Nanobody variants against a putative L-proline 4-hydroxylase

The target is a putative L-proline 4-hydroxylase from Cyclobacteriaceae. The site brings together both ends of the chain shown, an intervening helix and the loop that follows it.

Target sequence: MLNKDQIDAYQEQGYLHLTSWLQGDALVQIKEAIEKIEKLDGPEFFREKNSQKIRTVFAPEKFDASILELLEKSSLPILISQLLNTEFYLFQSKLNTKSSLESGVWSWHQDFKFWKEDGMIAPNALTVAILLSDVEVANGPVLAIPSSHKEGEVESYLNNPDGVHDENLKYMITQSTLAKMVKKHSPIIPFTGKAGDVHIFHCNLLHSSYQNMGVEDRKLLMFTFNPTDNIKEVTEPRPDYMVKRNRTALNPN

Starting nanobody: QVQLQESGGGLVQAGGSLRLSCTTSGFTLSGYTMSWFRQAPGEEREFVGAIIGRGGFTNYADSVKGRFTISRDNAKNTFYLQMNSLKTEDTAVYYCAALPAGYPYGSSPDTWDYWGQGTQVTVSS

Folding the sequences together gives this model.
Amino acid sequence: MLNKDQIDAYQEQGYLHLTSWLQGDALVQIKEAIEKIEKLDGPEFFREKNSQKIRTVFAPEKFDASILELLEKSSLPILISQLLNTEFYLFQSKLNTKSSLESGVWSWHQDFKFWKEDGMIAPNALTVAILLSDVEVANGPVLAIPSSHKEGEVESYLNNPDGVHDENLKYMITQSTLAKMVKKHSPIIPFTGKAGDVHIFHCNLLHSSYQNMGVEDRKLLMFTFNPTDNIKEVTEPRPDYMVKRNRTALNPN
Amino acid sequence: QVQLQESGGGLVQAGGSLRLSCTTSGFTLSGYTMSWFRQAPGEEREFVGAIIGRGGFTNYADSVKGRFTISRDNAKNTFYLQMNSLKTEDTAVYYCAALPAGYPYGSSPDTWDYWGQGTQVTVSS
């Protein structure tokens, strides 16, 4: 269970870092499952434009039951129950891979801006990112602006009305807005750590990531959880593998 | 006027069972996350388990998981702890506590807003 200092830190800064959360045989099993999944293809697989290397695999648990088993049998549902303190469900799952020497950039954004268009009502979701590889500053870590989730939804502009699923996000943060946030909330911090570490972050935390200049691939297994009453129907829903519509609440066994 | 009152404590032999009740008033039970804590002599209050006010998600300390079950009856404004396979180390004063739903909860006593007065459970060998 999370202690009071961890809960207070999450509320204040908008993220948590848990060291060595996944270890031993469980970590080996998940890494092996992911390696097998990376050899597959399908509509769930999004690739870098030039290299064709995997950038994102949505709903990786569709291809290997051990991924969902990890989610359901671990302490993760307990930790999420502490932070959300309401009924919640799995909203999105994905593997984000940034291959060695790949640009792989994710521009500065807040996730809620995009999930609002999927029917999310309020910014009450959170994401759990499990490190499946060691991540040092050279490996293109996620960058975050601490406490930026408290700013609410910051000003953005429509960059590409047709939407692009790479570095050219549909909504982009202006340089002036970014400069204001960095000045108010300095310093920017990187989500570094060892394989098996976990980062948990609020859906309005401003974050990004730069290219991977290291020799190892950066691999994150990510789960997003949303309160069961924090979703409405939309007229043009994205595919189920991108935004899950099964609102069955997670409960620990 | 939020009030919590525990009952059902007593003396029980190791391996036995006991059911504690927490009767609540002054709030709607489904709008609150409810927990049990326990305190042995000379020790700090220890988290036992919680039930989320909405949806009934339960969370247990490792020391009691599989032996203790938390439940509630919203119609009776009552919150329960069923204790099975009791051990001498379960001897403690048991407290119920409450926190409004939507606020993060934790194992620390100071994250909880309202407390009962406690009921003694003694497990004899």

The direction of every binding change comes from computation, as does every structure, and no measurement confirms either. Residues are numbered sequentially along each chain, not by an antibody scheme. All mutations are in the nanobody, and each variant is built on and compared with the template, the best design so far.

1. Ser108, in CDR3, rests against target Lys4. How does Ser108 to Asn affect binding? Result: predicted binding is greatly impaired. No reliable pose emerges, so we can only infer that the larger amide fits poorly here.

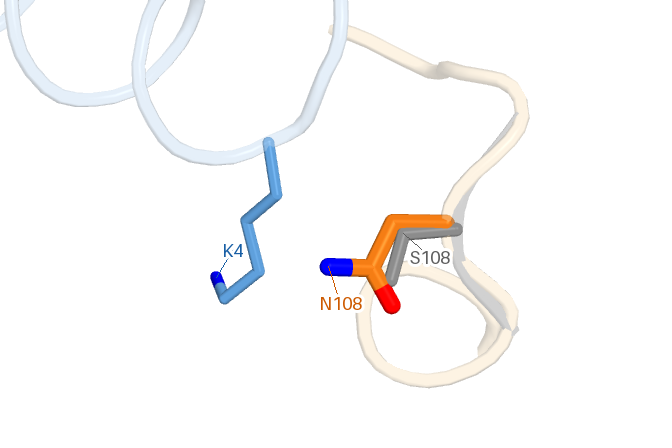
Ser108 to Asn near target Lys4, overlaid on the template's pose, with the old side chain gray, the new one orange and target residues blue. Dashes in these pictures mark polar contacts in a single prediction; the text counts only contacts that most of the models share.

2. Ser107, also in CDR3, grazes target Met1, Leu2, Asn3 and Gln82. Does Ser107 to Gly weaken or strengthen the association? Result: it is predicted to strengthen it, and this variant becomes the template. Glycine brushes only target Met1. Elsewhere, binder Thr58 gains a hydrogen bond to target Asn253, while binder Thr111 leaves target Lys4. Removing the side chain may let the loop settle more comfortably.

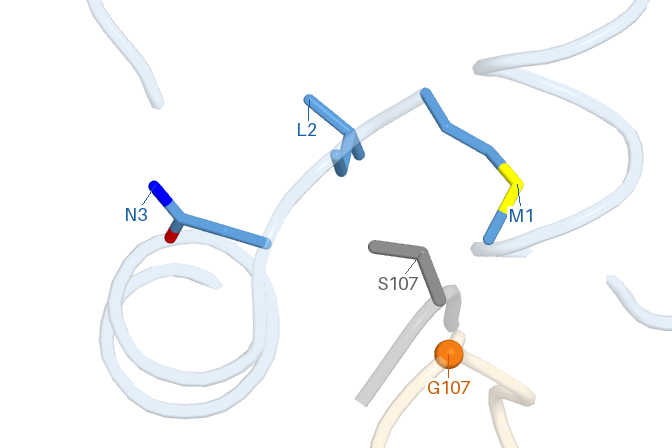
Ser107 to Gly beside target Met1, Leu2 and Asn3.

3. Tyr105, in CDR3, lies against target Ser81, Gln82 and Asn85, hydrogen-bonding to Ser81 through its side chain and to Gln82 through its backbone. Is Tyr105 to Leu affinity-enhancing, affinity-reducing or affinity-neutral? Result: strongly affinity-reducing in the prediction, with no dependable pose. Leucine is hydrophobic but lacks the flat ring and hydroxyl, which probably suit this polar stretch of helix.

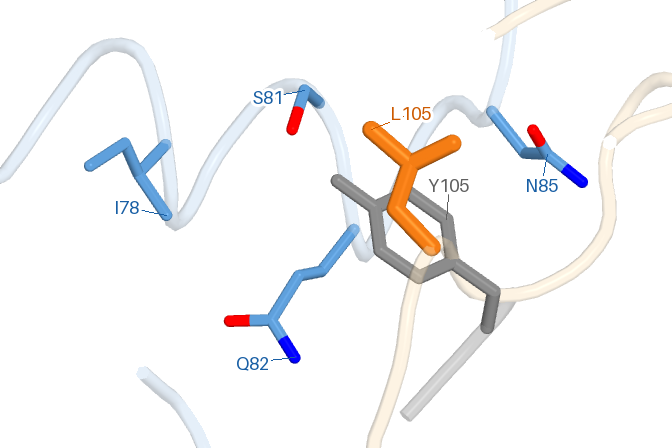
Tyr105 to Leu, overlaid on the template's pose, with target Ile78, Ser81, Gln82 and Asn85.

4. Gly102, in CDR3, shares a backbone-to-backbone hydrogen bond with target Asn85. Does Gly102 to Leu give a better, worse or equivalent binder? Result: a far worse predicted binder, whose placement is uncertain. Such a close backbone approach may leave no room for a side chain, or may require angles that glycine adopts most easily.

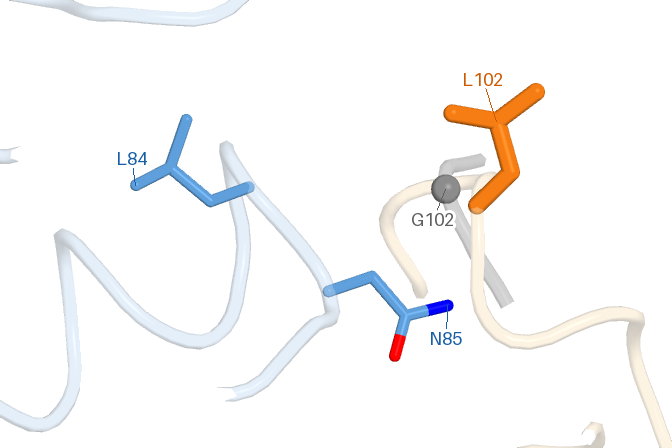
Gly102 to Leu, overlaid on the template's pose, with target Leu84 and Asn85.

5. Pro104, in CDR3, nestles against target Ile7, Gln11 and Leu83. Is Pro104 to Ala an improvement or a regression? Result: a large regression in computed binding, without a well-defined complex. The proline ring likely both fills space between two target helices and stiffens the loop, and alanine does less of each.

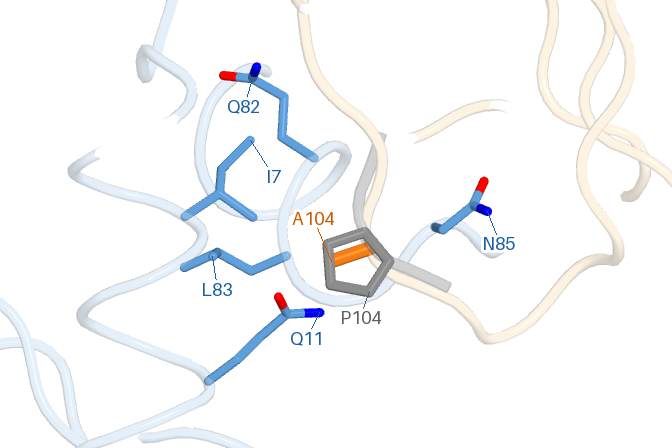
Pro104 to Ala among target Ile7, Gln11, Gln82, Leu83 and Asn85.

6. Phe57, in CDR2, contacts target Pro77, Ile78, Ser81, Phe88, Asn251 and Pro252. Is Phe57 to Asp predicted to strengthen or weaken binding? Result: predicted to weaken it sharply, leaving no trustworthy pose. This largely nonpolar patch suits an aromatic ring, whereas a carboxylate would presumably shed its water for little return.

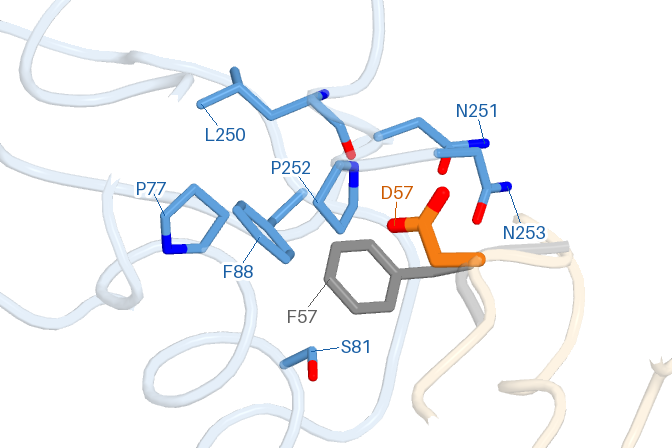
Phe57 to Asp, overlaid on the template's pose, with target residues including Pro77, Ser81, Phe88 and Pro252.

7. Return to Tyr105, with its ring against target Ser81, Gln82 and Asn85 and its hydroxyl bonded to Ser81. How would you characterise the outcome of Tyr105 to Thr? Result: severely impaired predicted binding, with no secure placement. Threonine has a hydroxyl but is much shorter. Together with leucine, it suggests that neither hydrophobicity nor a hydroxyl alone replaces tyrosine's shape and reach.

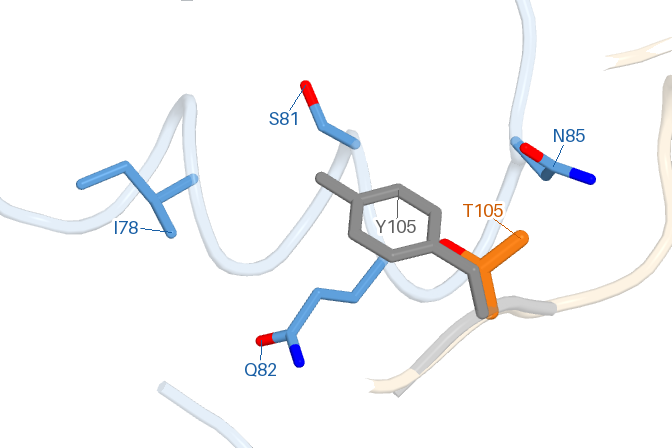
Tyr105 to Thr with target Ile78, Ser81, Gln82 and Asn85.

8. Thr58, in CDR2, hydrogen-bonds to target Asn253. Does Thr58 to Tyr weaken or strengthen the association? Result: it weakens the modelled association. The bond disappears, and tyrosine only skims target Ile78 and Pro252. Binder Arg54, Phe57 and Ser108 also lose their packing against target Asp229, Asn251 and Lys4, respectively, suggesting that the bulky ring shifts the nanobody.

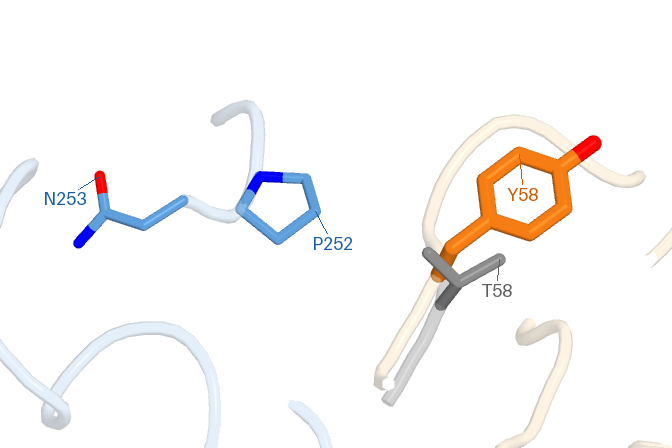
Thr58 to Tyr near target Pro252 and Asn253.

9. In CDR3, the backbone of Pro100 hydrogen-bonds to target Asn85, and Gly107 brushes target Met1. Is Pro100 to Lys with Gly107 to Ser affinity-enhancing, affinity-reducing or affinity-neutral? Result: computed to be strongly affinity-reducing, with no reliable arrangement of the partners. Serine undoes a favorable mutation, and losing proline may loosen the loop, but the pair does not reveal each mutation's share.

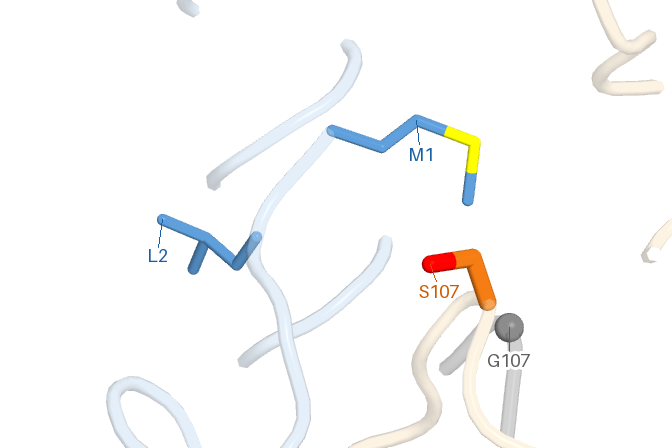
Gly107 to Ser beside target Met1 and Leu2.

10. Ala101, in CDR3, makes only glancing contact with target Asn85. Does Ala101 to Leu give a better, worse or equivalent binder? Result: a better predicted binder, so the template now carries Leu101 and Gly107. Leucine lightly touches target Asn85 and Thr86. It may cover a little more surface or support the loop, though these faint contacts do not really explain the gain.

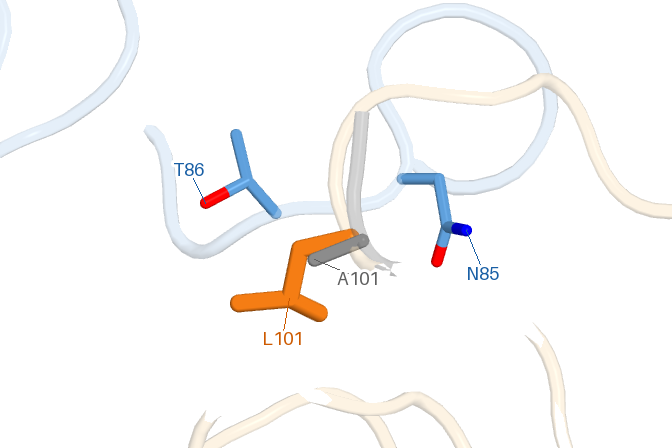
Ala101 to Leu near target Asn85 and Thr86.

11. Thr33, in CDR1, hydrogen-bonds to target Asn85, while Ile52, in CDR2, sits against target Ser81 and Thr86. Is Thr33 to Ser with Ile52 to Leu an improvement or a regression? Result: a large regression in predicted binding. Serine keeps the hydrogen bond, but leucine merely grazes target Ser81 and Asn85. Binder Asn59 loses its packing against target Met1, while binder Asp110 gains contact with target Lys4. Both mutations remove branching next to the backbone, so altered shape is a plausible cause, though neither is tested alone.

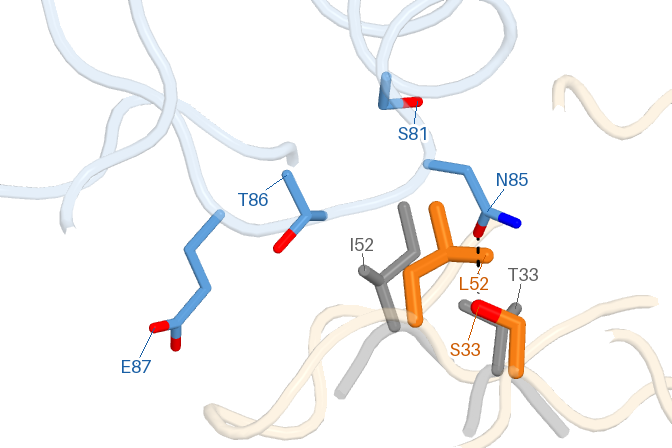
Thr33 to Ser and Ile52 to Leu with target Ser81, Asn85, Thr86 and Glu87.

12. Arg54, in CDR2, just reaches target Glu87, and Pro104 fits against target Ile7, Gln11 and Leu83. Is Arg54 to Asn with Pro104 to Leu predicted to strengthen or weaken binding? Result: predicted to weaken it greatly, and the pose is unresolved. Given the alanine variant, losing proline is a reasonable suspect, but removing arginine's charge may also contribute.

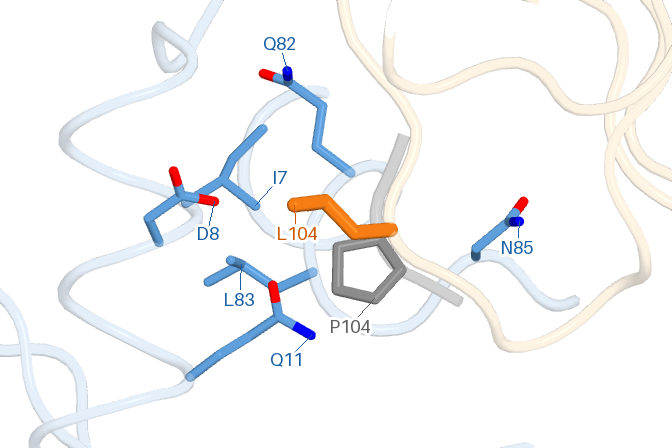
Pro104 to Leu, overlaid on the template's pose, with target residues including Ile7, Gln11 and Leu83.

13. Asn59, in CDR2, leans on target Met1 and Ile78. What does Asn59 to Asp do to binding? Result: computed binding is badly impaired, and no convincing complex forms. The side chains are nearly the same size, so the likely problem is a negative charge beside hydrophobic residues.

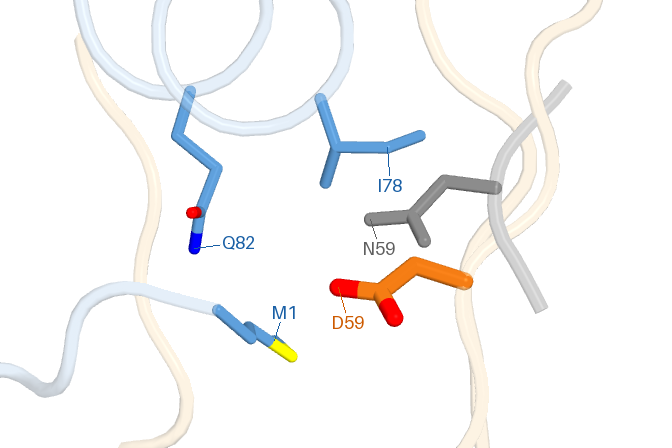
Asn59 to Asp with target Met1, Ile78 and Gln82.

14. In CDR3, Tyr103 hydrogen-bonds through its backbone to target Asn85, and Gly106 skims target Met1, Ile7 and Gln82. Does Tyr103 to Lys with Gly106 to Tyr weaken or strengthen the association? Result: it is predicted to strengthen it, and both mutations are kept. Lysine retains the backbone bond, while the new tyrosine lies against target Lys4 and Ile7. A ring covering their hydrocarbon portions could explain the gain, but neither mutation can be credited separately.

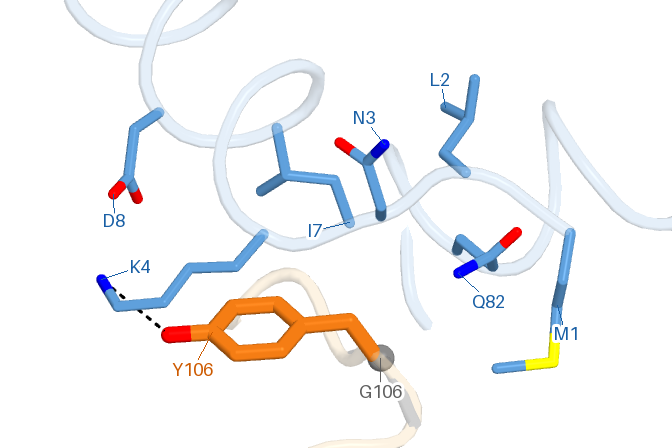
Gly106 to Tyr with target residues including Met1, Lys4, Ile7 and Gln82.

This last variant is the best of the series, and its predicted binding ranks far above the start. It carries Ala101 to Leu, Tyr103 to Lys, Gly106 to Tyr and Ser107 to Gly, and its interface is modelled with confidence.

Final nanobody: QVQLQESGGGLVQAGGSLRLSCTTSGFTLSGYTMSWFRQAPGEEREFVGAIIGRGGFTNYADSVKGRFTISRDNAKNTFYLQMNSLKTEDTAVYYCAALPLGKPYYGSPDTWDYWGQGTQVTVSS

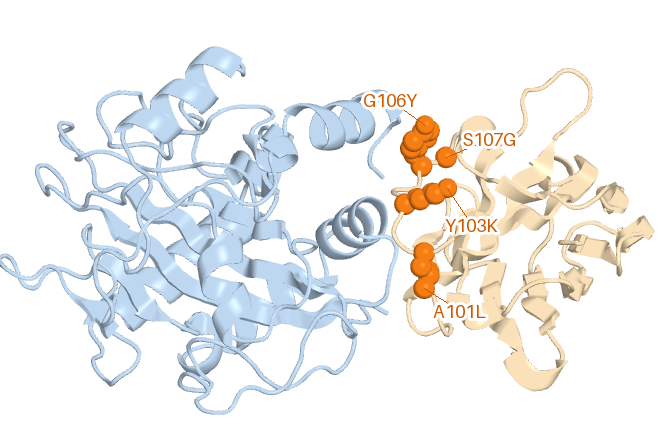
The final complex, with the target pale blue, the binder pale orange and side chains that differ from the start as orange spheres.

What, then, does this target want? The predictions favor a CDR3 that presents its backbone to target Asn85 through binder positions 100, 102 and 103, supported by a hydrogen bond from binder Thr33. Within that loop they favor glycine at 102, proline at 104 between the target helices, and tyrosine at 105 reaching target Ser81. Leucine at 101 and glycine at 107 are also preferred, as is the pairing of lysine at 103 with tyrosine at 106. In CDR2, they favor aromatic Phe57 on the target's nonpolar patch, compact Thr58 and neutral Asn59.

The predictions argue against negative charge at binder positions 57 and 59, larger side chains at 58, 102 and 108, and loss of the rings at 104 and 105. Even conservative swaps at 33 and 52 are disfavored when made together.